# Reading a minibinder interface on the mycobacterial protein C6A85_96350

A proline sits in a short loop between two strands of our target, the UPF0311 protein C6A85_96350 from Mycobacterium. Around it lies a patch of valines, threonines and small residues, which an 82-residue minibinder meets with its third and fourth helices. All structures and binding effects here are computed, and only experiments could confirm them.

Target sequence (possibly one domain): MTASVVDQLPMVDAIPVDHLFDMHVDLQPAHVITTPIGVTMVFITAGGTIDGPELTGDVLPGGGDWLLVGADGIGRIDVRAVIRTRDGALIHYEARGFIKVPAGGLDRLQAGEVLPFSETYIRTTPRFETSDQRYSWLNEMVSVGYNILSPNHIDYRIFRVR

Starting binder: SNADDANATPEELEERTKKAKARIKKLQEEAKKEGNQKPGILKLYLKEITKPGQTKAQLANALNAFEAFAERVEAVLEARRQ

Computed backbone of the complex, before any changes:
Amino acid sequence: MTASVVDQLPMVDAIPVDHLFDMHVDLQPAHVITTPIGVTMVFITAGGTIDGPELTGDVLPGGGDWLLVGADGIGRIDVRAVIRTRDGALIHYEARGFIKVPAGGLDRLQAGEVLPFSETYIRTTPRFETSDQRYSWLNEMVSVGYNILSPNHIDYRIFRVR
Amino acid sequence: SNADDANATPEELEERTKKAKARIKKLQEEAKKEGNQKPGILKLYLKEITKPGQTKAQLANALNAFEAFAERVEAVLEARRQ
């Protein structure tokens, strides 16, 4: 019996990750645009913070998420932001991903409720770009993240795939 | 009536609005049967169609956007039944 080359790959129960940072983003009121393709919700960043073992700093104002909710009810995340590290580096942050909220979830958020992490599915694949040599490793990694939703801000946990 | 018709009468727009409301209700009920999150986003289209103080052109645009989106929702629901 000839073994397949794929059998040379390690089998694991989960892909190992390292925690990079947590991110807190304060949002301006959303702009909601009902289009023939779906609902675009634009959330402009008022600012935020980054804190974690690999990265600390601020999220600069002016970025945001151009979220598209399609006919299947799935939100498609399209985030852009600039991070300024505590030691002065500029990092372009981009994230794509998916968001699913429970039935009635938008109404609960509008009423001031934080949606529990266990009731949502929010997963992203962040990307990073920088010219600063102290953080050049950001240009060369695969990242994943997840979020918890609050009415006027979002909290993210971001990981590097080992 | 056609979304591009600048001469749409208030009566024609009112009829399209009635049809849109009924269509939204039907789609919301179908989505609930399938455990779907669509009911929340359909409320956003209804809000635009029923927005106070809008012009005929604004209402026609809101109806056009909804009607195009509703067709997409119906196609998704039909595909899931296949």
């Amino acid at each position: 019996m000839t073994a397949s080359v794929v059998d040379q790959l390690p089998m694991v129960d989960a892909i190992p990750v390292d925690h990079l940072f947590d991110m807190h983003v304060d949002l301006q009121p959303a702009h909601v645009i009902t289009t023939p393709i779906g609902v675009t919700m634009v959330f402009i960043t008022a600012g935020g913070t980054i804190d974690g073992p690999e990265l600390t700093g601020d999220v600069l104002p002016g970025g945001g998420d151009w979220l598209l909710v399609g006919a299947d009810g799935i939100g498609r995340i399209d985030v852009r932001a600039v991070i300024r590290t505590r030691d002065g580096a500029l990092i372009h942050y981009e994230a794509r991903g998916f968001i699913k909220v429970p039935a009635g979830g938008l109404d609960r958020l509008q009423a001031g409720e934080v949606l529990p992490f266990s009731e949502t599915y929010i997963r992203t694949t962040p990307r990073f770009e920088t010219s600063d040599q102290r953080y050049s490793w950001l240009n060369e990694m695969v990242s994943v993240g997840y979020n918890i939703l609050s009415p006027n801000h979002i909290d993210y946990r971001i990981f590097r795939v080992r | 009536s056609n979304a591009d018709d600048a001469n749409a009468t208030p009566e024609e727009l009112e009829e399209r609005t009635k049809k849109a409301k009924a269509r939204i209700k039907k789609l919301q009920e179908e989505a609930k049967k399938e455990g779907n999150q669509k009911p929340g986003i359909l409320k956003l289209y209804l809000k635009e169609i029923t927005k106070p103080g809008q012009t005929k052109a604004q209402l026609a645009n809101a109806l056009n956007a909804f009607e195009a989106f509703a067709e997409r929702v119906e196609a998704v629901l039909e595909a899931r039944r296949q």

Each step makes substitutions in the parent, meaning the best design so far, and is judged against it.

## 1. E12Q/L77F

Binder Glu12 in helix 2 and Leu77 in helix 4 have no lasting contact with the target. The model says E12Q/L77F strengthens the interface, and this becomes the parent.

Neither new residue touches the target steadily either. The gains appear elsewhere: binder Gly35 forms a backbone hydrogen bond with target Ala103, while binder Gln37 meets target Val69 and bonds to the Gly73 backbone. The effect seems indirect, and we cannot assign it to either substitution.

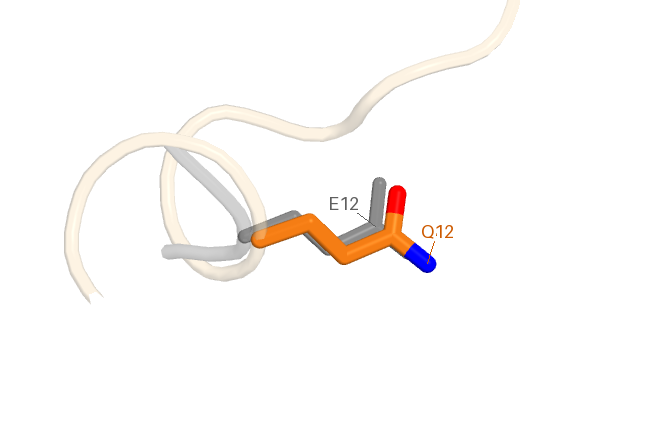
E12Q, with no target residue near enough to draw; close-ups show the old side chain in gray, the new one in orange and target residues in blue. Only one of the repeated predictions is pictured each time, with dashes for its possible hydrogen bonds; the discussion ignores those that don't recur across predictions.

## 2. E48D

Binder Glu48, in helix 3, rests against target Thr34. E48D is likely a setback for binding, so the parent stays.

Asp48 hydrogen-bonds to Thr34, but binder Gly35 loses its bond to target Ala103. The charge is unchanged, so the longer side chain may simply fit better. A new hydrogen bond is not automatically a net gain.

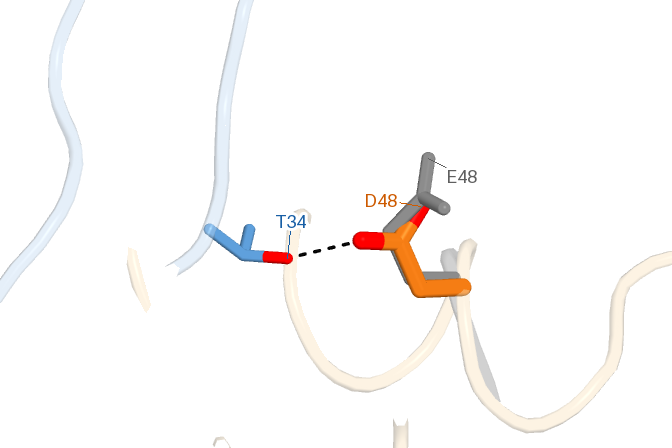
E48D beside target Thr34.

## 3. Q37R/E48G

Binder Gln37, in helix 3, touches target Val69 and Val101 and hydrogen-bonds to the backbone of Gly73, Ile99 and Val101. Binder Glu48 still leans on target Thr34. Bottom line on Q37R/E48G: much poorer predicted binding, and the pair is dropped.

The model cannot place this variant reliably, leaving no contacts to interpret. Arginine may put charge in a greasy spot, and glycine removes a side chain while favoring helix less. Either could be responsible.

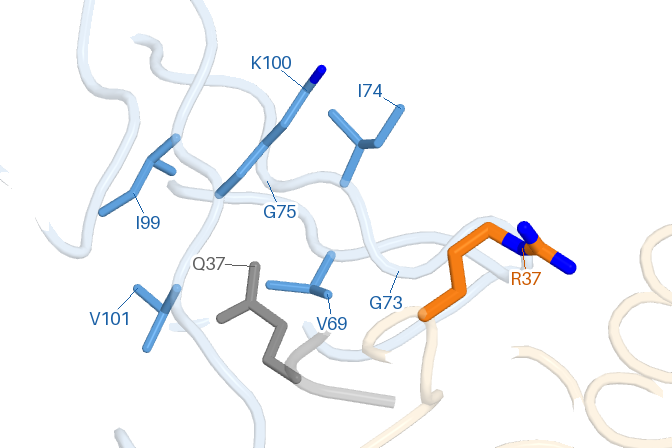
Q37R, overlaid on the parent's pose, with target residues including Val69, Gly73, Ile99 and Val101.

## 4. Y45Q

Binder Tyr45, in helix 3, lies against target Thr34 and Val39 and hydrogen-bonds to the backbone of Thr35 and Gly38. Once Y45Q is made, the binder is expected to grip far more loosely than the parent does, so tyrosine stays.

No trustworthy binding pose emerges. Tyrosine offers a broad ring for packing with a hydroxyl at its tip. Glutamine can hydrogen-bond too, but probably lacks the reach and surface to do both jobs.

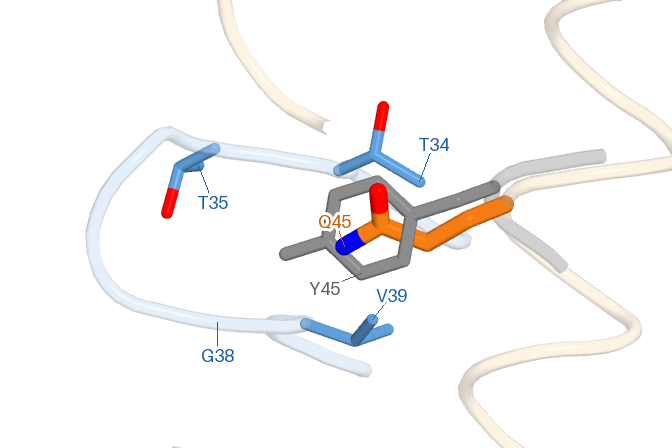
Y45Q with target Thr34, Thr35, Gly38 and Val39.

## 5. P39D

Binder Pro39, early in helix 3, makes no persistent target contact. If we introduce P39D, the prediction is tighter binding, and it joins the parent.

Asp39 touches target Ala103 and hydrogen-bonds to the Gly104 backbone, while binder Gln37 gains packing against target Gly73. A carboxylate is a good partner for an exposed backbone NH, which plausibly explains how an idle position becomes useful.

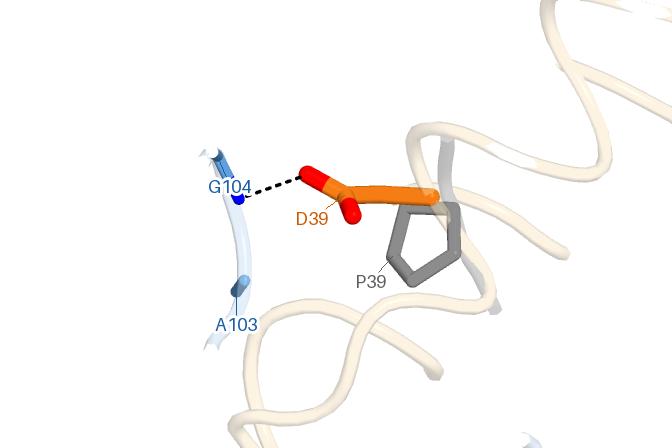
P39D beside target Ala103 and Gly104.

## 6. K26R

Binder Lys26 sits in helix 2, away from the interface. The model says K26R leaves the interface essentially intact, and the parent is unchanged.

Arg26 also stays clear of the target. Trading one positive side chain for another out here presumably changes little that the target encounters.

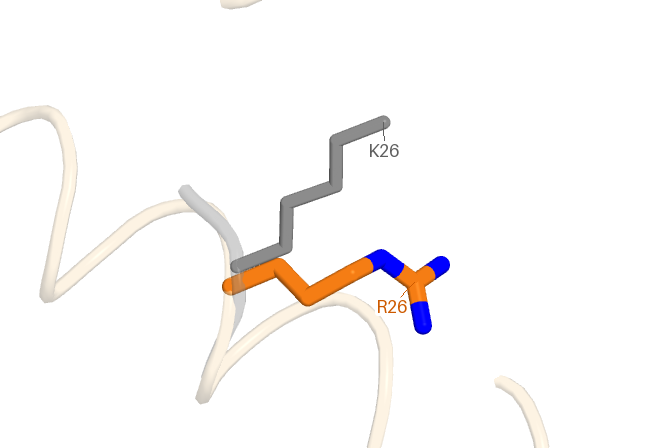
K26R, with no target residue close enough to draw.

## 7. G35W/V73I

Binder Gly35, in the loop before helix 3, shares a backbone hydrogen bond with target Ala103. Binder Val73, in helix 4, touches target Ala71. G35W/V73I is likely a major setback for binding and is not kept.

The model finds no dependable way to dock it. Tryptophan could restrict a loop shape that glycine allows, or isoleucine could crowd Ala71. Both add bulk, and this step cannot separate them.

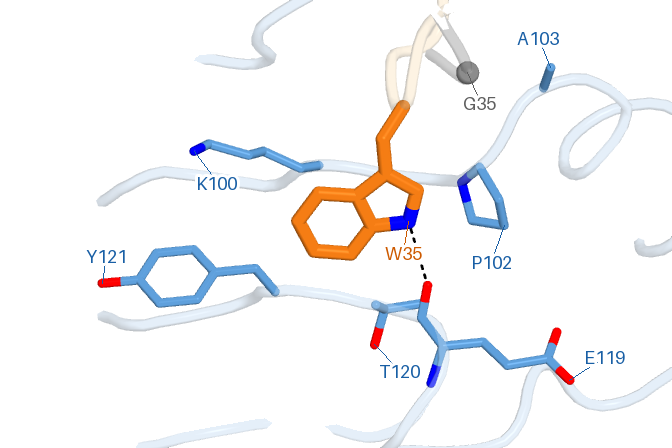
G35W with target Lys100, Pro102, Ala103, Glu119, Thr120 and Tyr121.

## 8. A70G

Binder Ala70 lies in helix 4 without steadily touching the target. Bottom line on A70G: predicted binding is about the same, so we continue with the existing parent.

Gly70 of the binder is equally uninvolved. Glycine usually costs some helix stability, but the interface apparently does not need this methyl group.

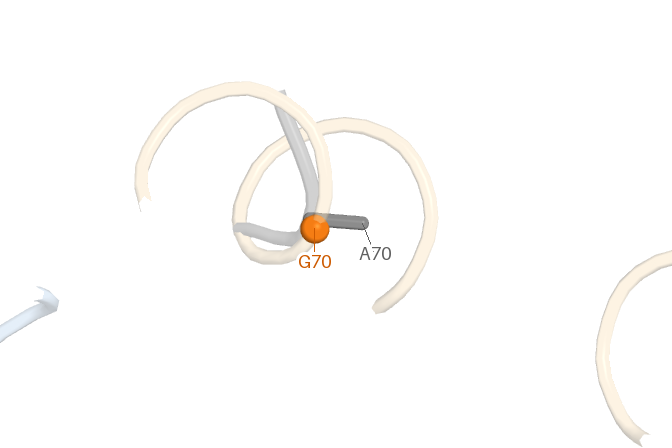
A70G, with no target residue in drawing range.

## 9. A68G/R80F

In binder helix 4, Ala68 sits against target Pro36, the proline of the opening, and Arg80 only grazes target Asp72. Once A68G/R80F is made, the binder should, by prediction, hold on more loosely than the parent. Neither substitution carries forward.

Gly68 hardly reaches Pro36, and Phe80 finds no regular partner. Binder Ala65 also loses target Pro36, and binder Phe69 loses target Ile37. That suggests looser packing around the proline loop, although removing a positive charge near Asp72 could contribute too.

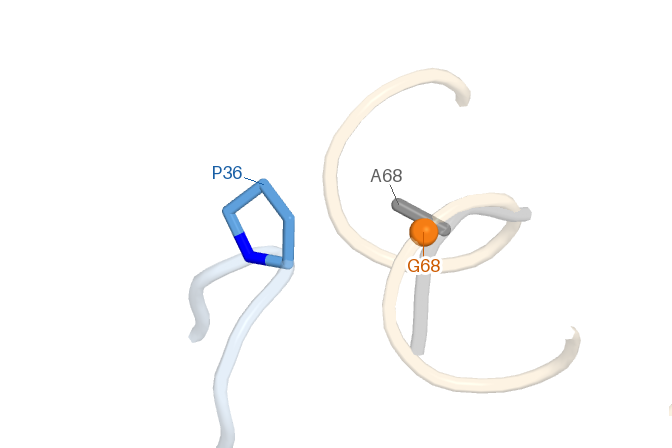
A68G next to target Pro36.

## 10. F69L/R72T

Binder Phe69, in helix 4, covers target Ile37, Gly38, Gly70 and Ala71 and makes a backbone hydrogen bond with Pro36. Binder Arg72 lies along target Ile37. With F69L/R72T, what we see in the model is much looser binding, and the parent stands.

Leu69 and Thr72 both touch only target Ala71. Binder Gln37 and Ile41 pick up some new contacts, but the backbone-to-backbone bonds from Gly35 to target Ala103 and from Gln37 to target Val101 disappear. Glycines leave a shallow surface that suits a flat ring, and the shorter pair probably cannot span it and still reach Ile37.

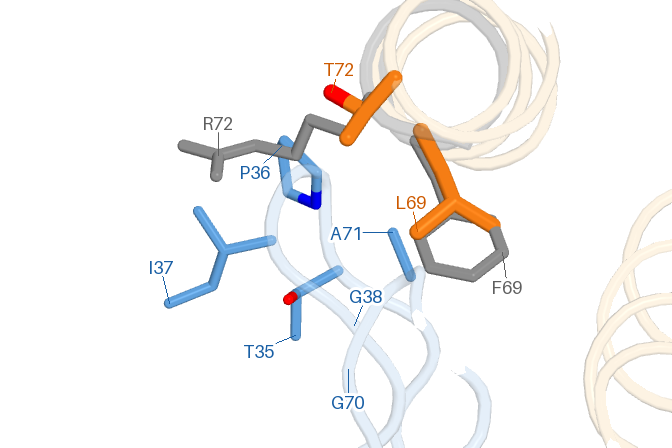
F69L/R72T with target Pro36, Ile37, Gly38, Gly70 and Ala71.

## 11. K43D/R72L

Binder Lys43, in helix 3, forms a salt bridge with target Asp107, while binder Arg72 contacts target Ile37. The model says K43D/R72L weakens the interface, so both are set aside.

Asp43 now puts negative charge near Asp107. Leu72 merely brushes target Pro36, Ile37 and Ala71, and binder Gln37 loses touch with target Leu106. Repulsion and thinner packing are both plausible costs, in unknown proportion.

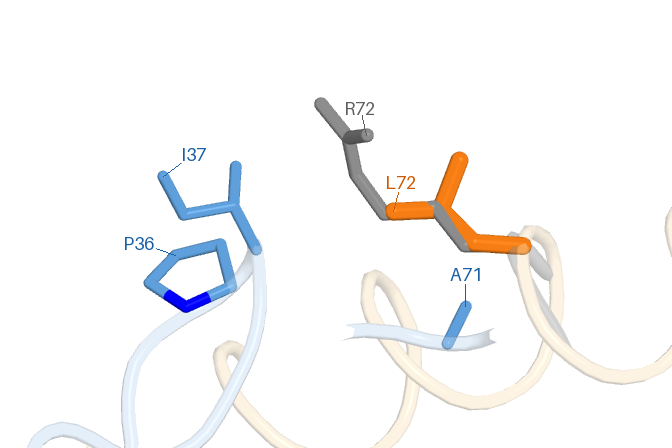
R72L near target Pro36, Ile37 and Ala71.

## 12. K26R/K38L

Binder Lys26 has no target partner. Binder Lys38, in helix 3, touches target Asp72 and Gly73 and hydrogen-bonds to the Ala71 backbone. K26R/K38L is likely an improvement in binding, and it becomes the parent.

Arg26 remains out of contact. Leu38 settles against target Ala71 and Gly73, while binder Gln37 stops packing against Gly73. K26R alone made little difference to this same parent, so K38L is the probable source. Nonpolar cover for these small residues seems worth more than lysine's hydrogen bond and its proximity to Asp72.

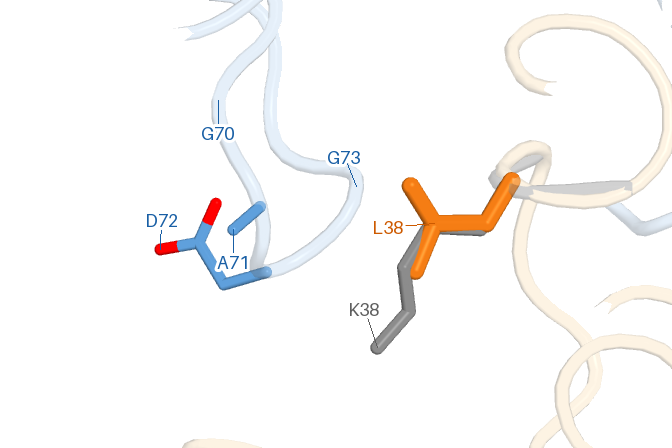
K38L with target Gly70, Ala71, Asp72 and Gly73.

## 13. N36V/F69E

Binder Asn36, in the loop, lightly skims target Asp72, Gly73 and Val101 through Ala103. Binder Phe69 spans the target's Pro36 and Ala71 loops. Bottom line on N36V/F69E: far poorer computed binding, and we keep the parent.

Val36 touches target Asp72. Glu69 contacts target Ala71 and bonds to the Gly38 and Ala71 backbone, but gives up Pro36, Ile37 and Gly70. Binder Gln37 shifts toward target Ala103, losing its bonds to Gly73 and Val101, and the Gly35 bond goes too. Polar contacts seem a poor substitute for the ring, though N36V may share the blame.

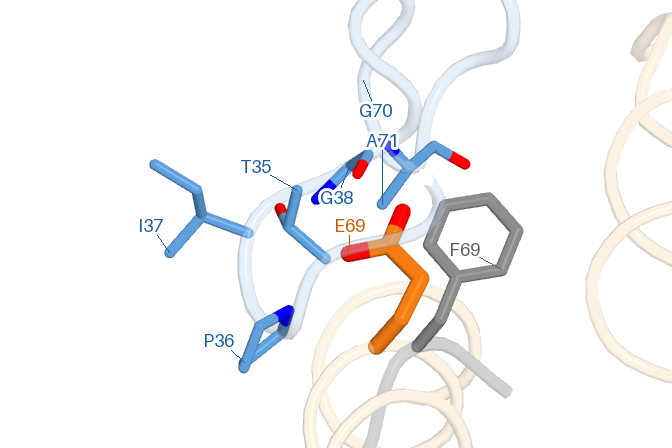
F69E with target Pro36, Ile37, Gly38, Gly70 and Ala71.

## 14. Q37F

Binder Gln37 touches target Val69 and Val101, bonds to the Gly73 backbone, and pairs its own backbone with that of Val101. Once Q37F is made, the binder is predicted to grip about as tightly as the parent, which keeps its place.

Phe37 preserves the Val101 backbone bond and contacts target Val69, Gly73, Val101 and Leu106. The Gly73 hydrogen bond is gone, and binder Ile41 loses target Leu106. Added packing appears to offset those losses, so glutamine is not the only option here.

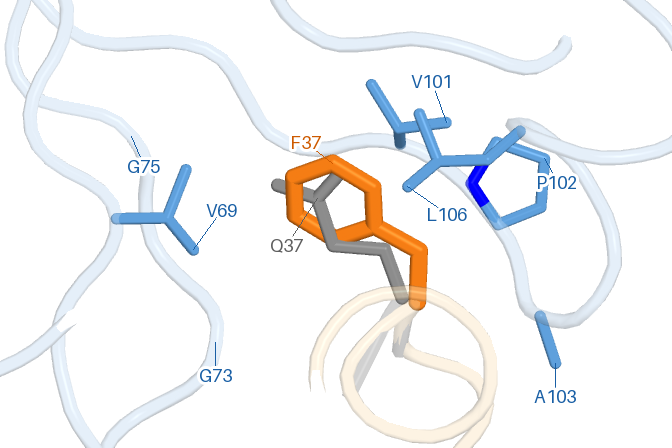
Q37F among target residues including Val69, Gly73, Val101 and Leu106.

## 15. L38F/V76Y

Binder Leu38 contacts target Ala71 and Gly73, and binder Val76, in helix 4, contacts target Ala71 and Asp72. If we introduce L38F/V76Y, we can expect much looser binding. The pair is discarded.

Phe38 adds target Asp72 to its contacts, while Tyr76 retains only Asp72. Binder Leu44 loses target Val39, and Gly35 loses its bond to target Ala103. Two rings converging on the same loop may push the binder out of position, though neither is tested alone.

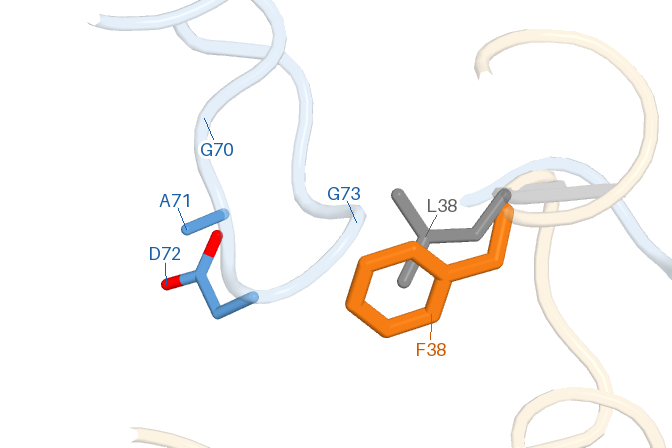
L38F beside target Gly70, Ala71, Asp72 and Gly73.

## 16. G35W/R72V

Binder Gly35 has its backbone bond to target Ala103, and binder Arg72 rests on target Ile37. The model says G35W/R72V greatly weakens the interface, so the parent remains.

Trp35 reaches target Lys100, Pro102, Glu119, Thr120 and Tyr121, and binder Asn36 gains target Gly73. However, the Ala103 bond is lost, Val72 trades Ile37 for Ala71, and binder Tyr45 stops packing against target Thr35. New peripheral surface apparently does not repay the disturbance to existing contacts. Again, the two substitutions cannot be disentangled.

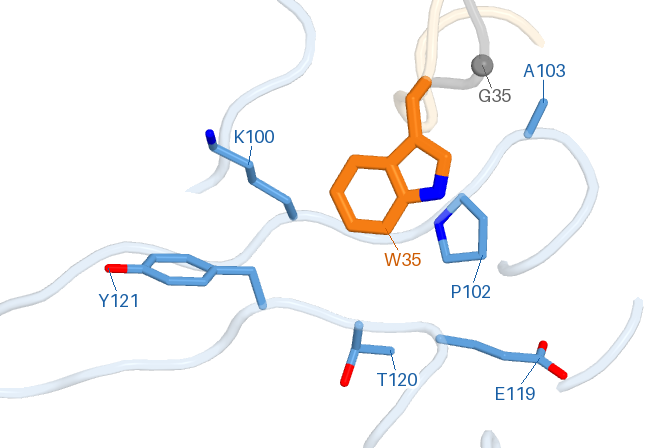
G35W with target Lys100, Pro102, Ala103, Glu119, Thr120 and Tyr121.

## What this target wants

The best design is the parent from step 12, carrying E12Q/K26R/K38L/P39D/L77F. Its predicted binding is far better than that of the start, and its interface is modelled with confidence.

Final binder: SNADDANATPEQLEERTKKAKARIKRLQEEAKKEGNQLDGILKLYLKEITKPGQTKAQLANALNAFEAFAERVEAVFEARRQ

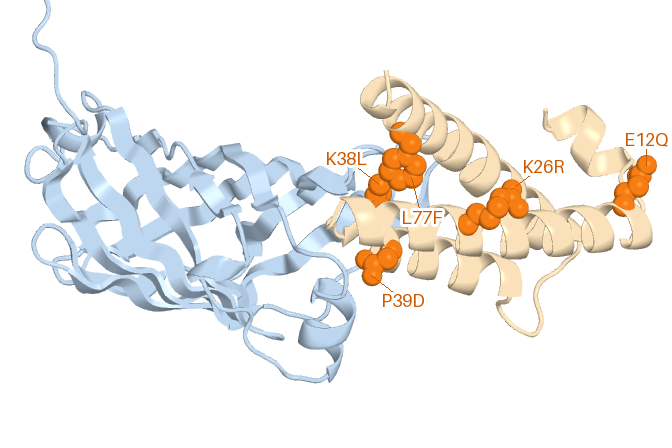
The final complex, with the target in pale blue, the binder in pale orange and side chains that differ from the start as orange spheres.

In binder helix 3, the predictions most clearly favor Tyr45, which combines ring packing with hydrogen bonds to the target backbone. They also favor leucine at 38 over target Ala71 and Gly73, aspartate at 39 for the target Gly104 backbone, and glutamate over aspartate at 48. Position 37 accepts glutamine or phenylalanine, both keeping the backbone bond to target Val101. Binder Ile41 and Leu44 cover the target's valines, though neither is varied.

Support for the other positions comes from paired substitutions and is less certain. The predictions favor a flat ring at binder position 69, a long side chain at 72 reaching target Ile37, alanine at 68 against target Pro36, compact valines at 73 and 76, glycine at 35, and a positive charge at 43 facing target Asp107.

They argue against shrinking the aromatic anchors, crowding the target's Ala71 loop, or placing an acid opposite Asp107. Extra hydrogen bonds or contact surface are no guarantee of better predicted binding when existing packing and backbone bonds are given up to get them.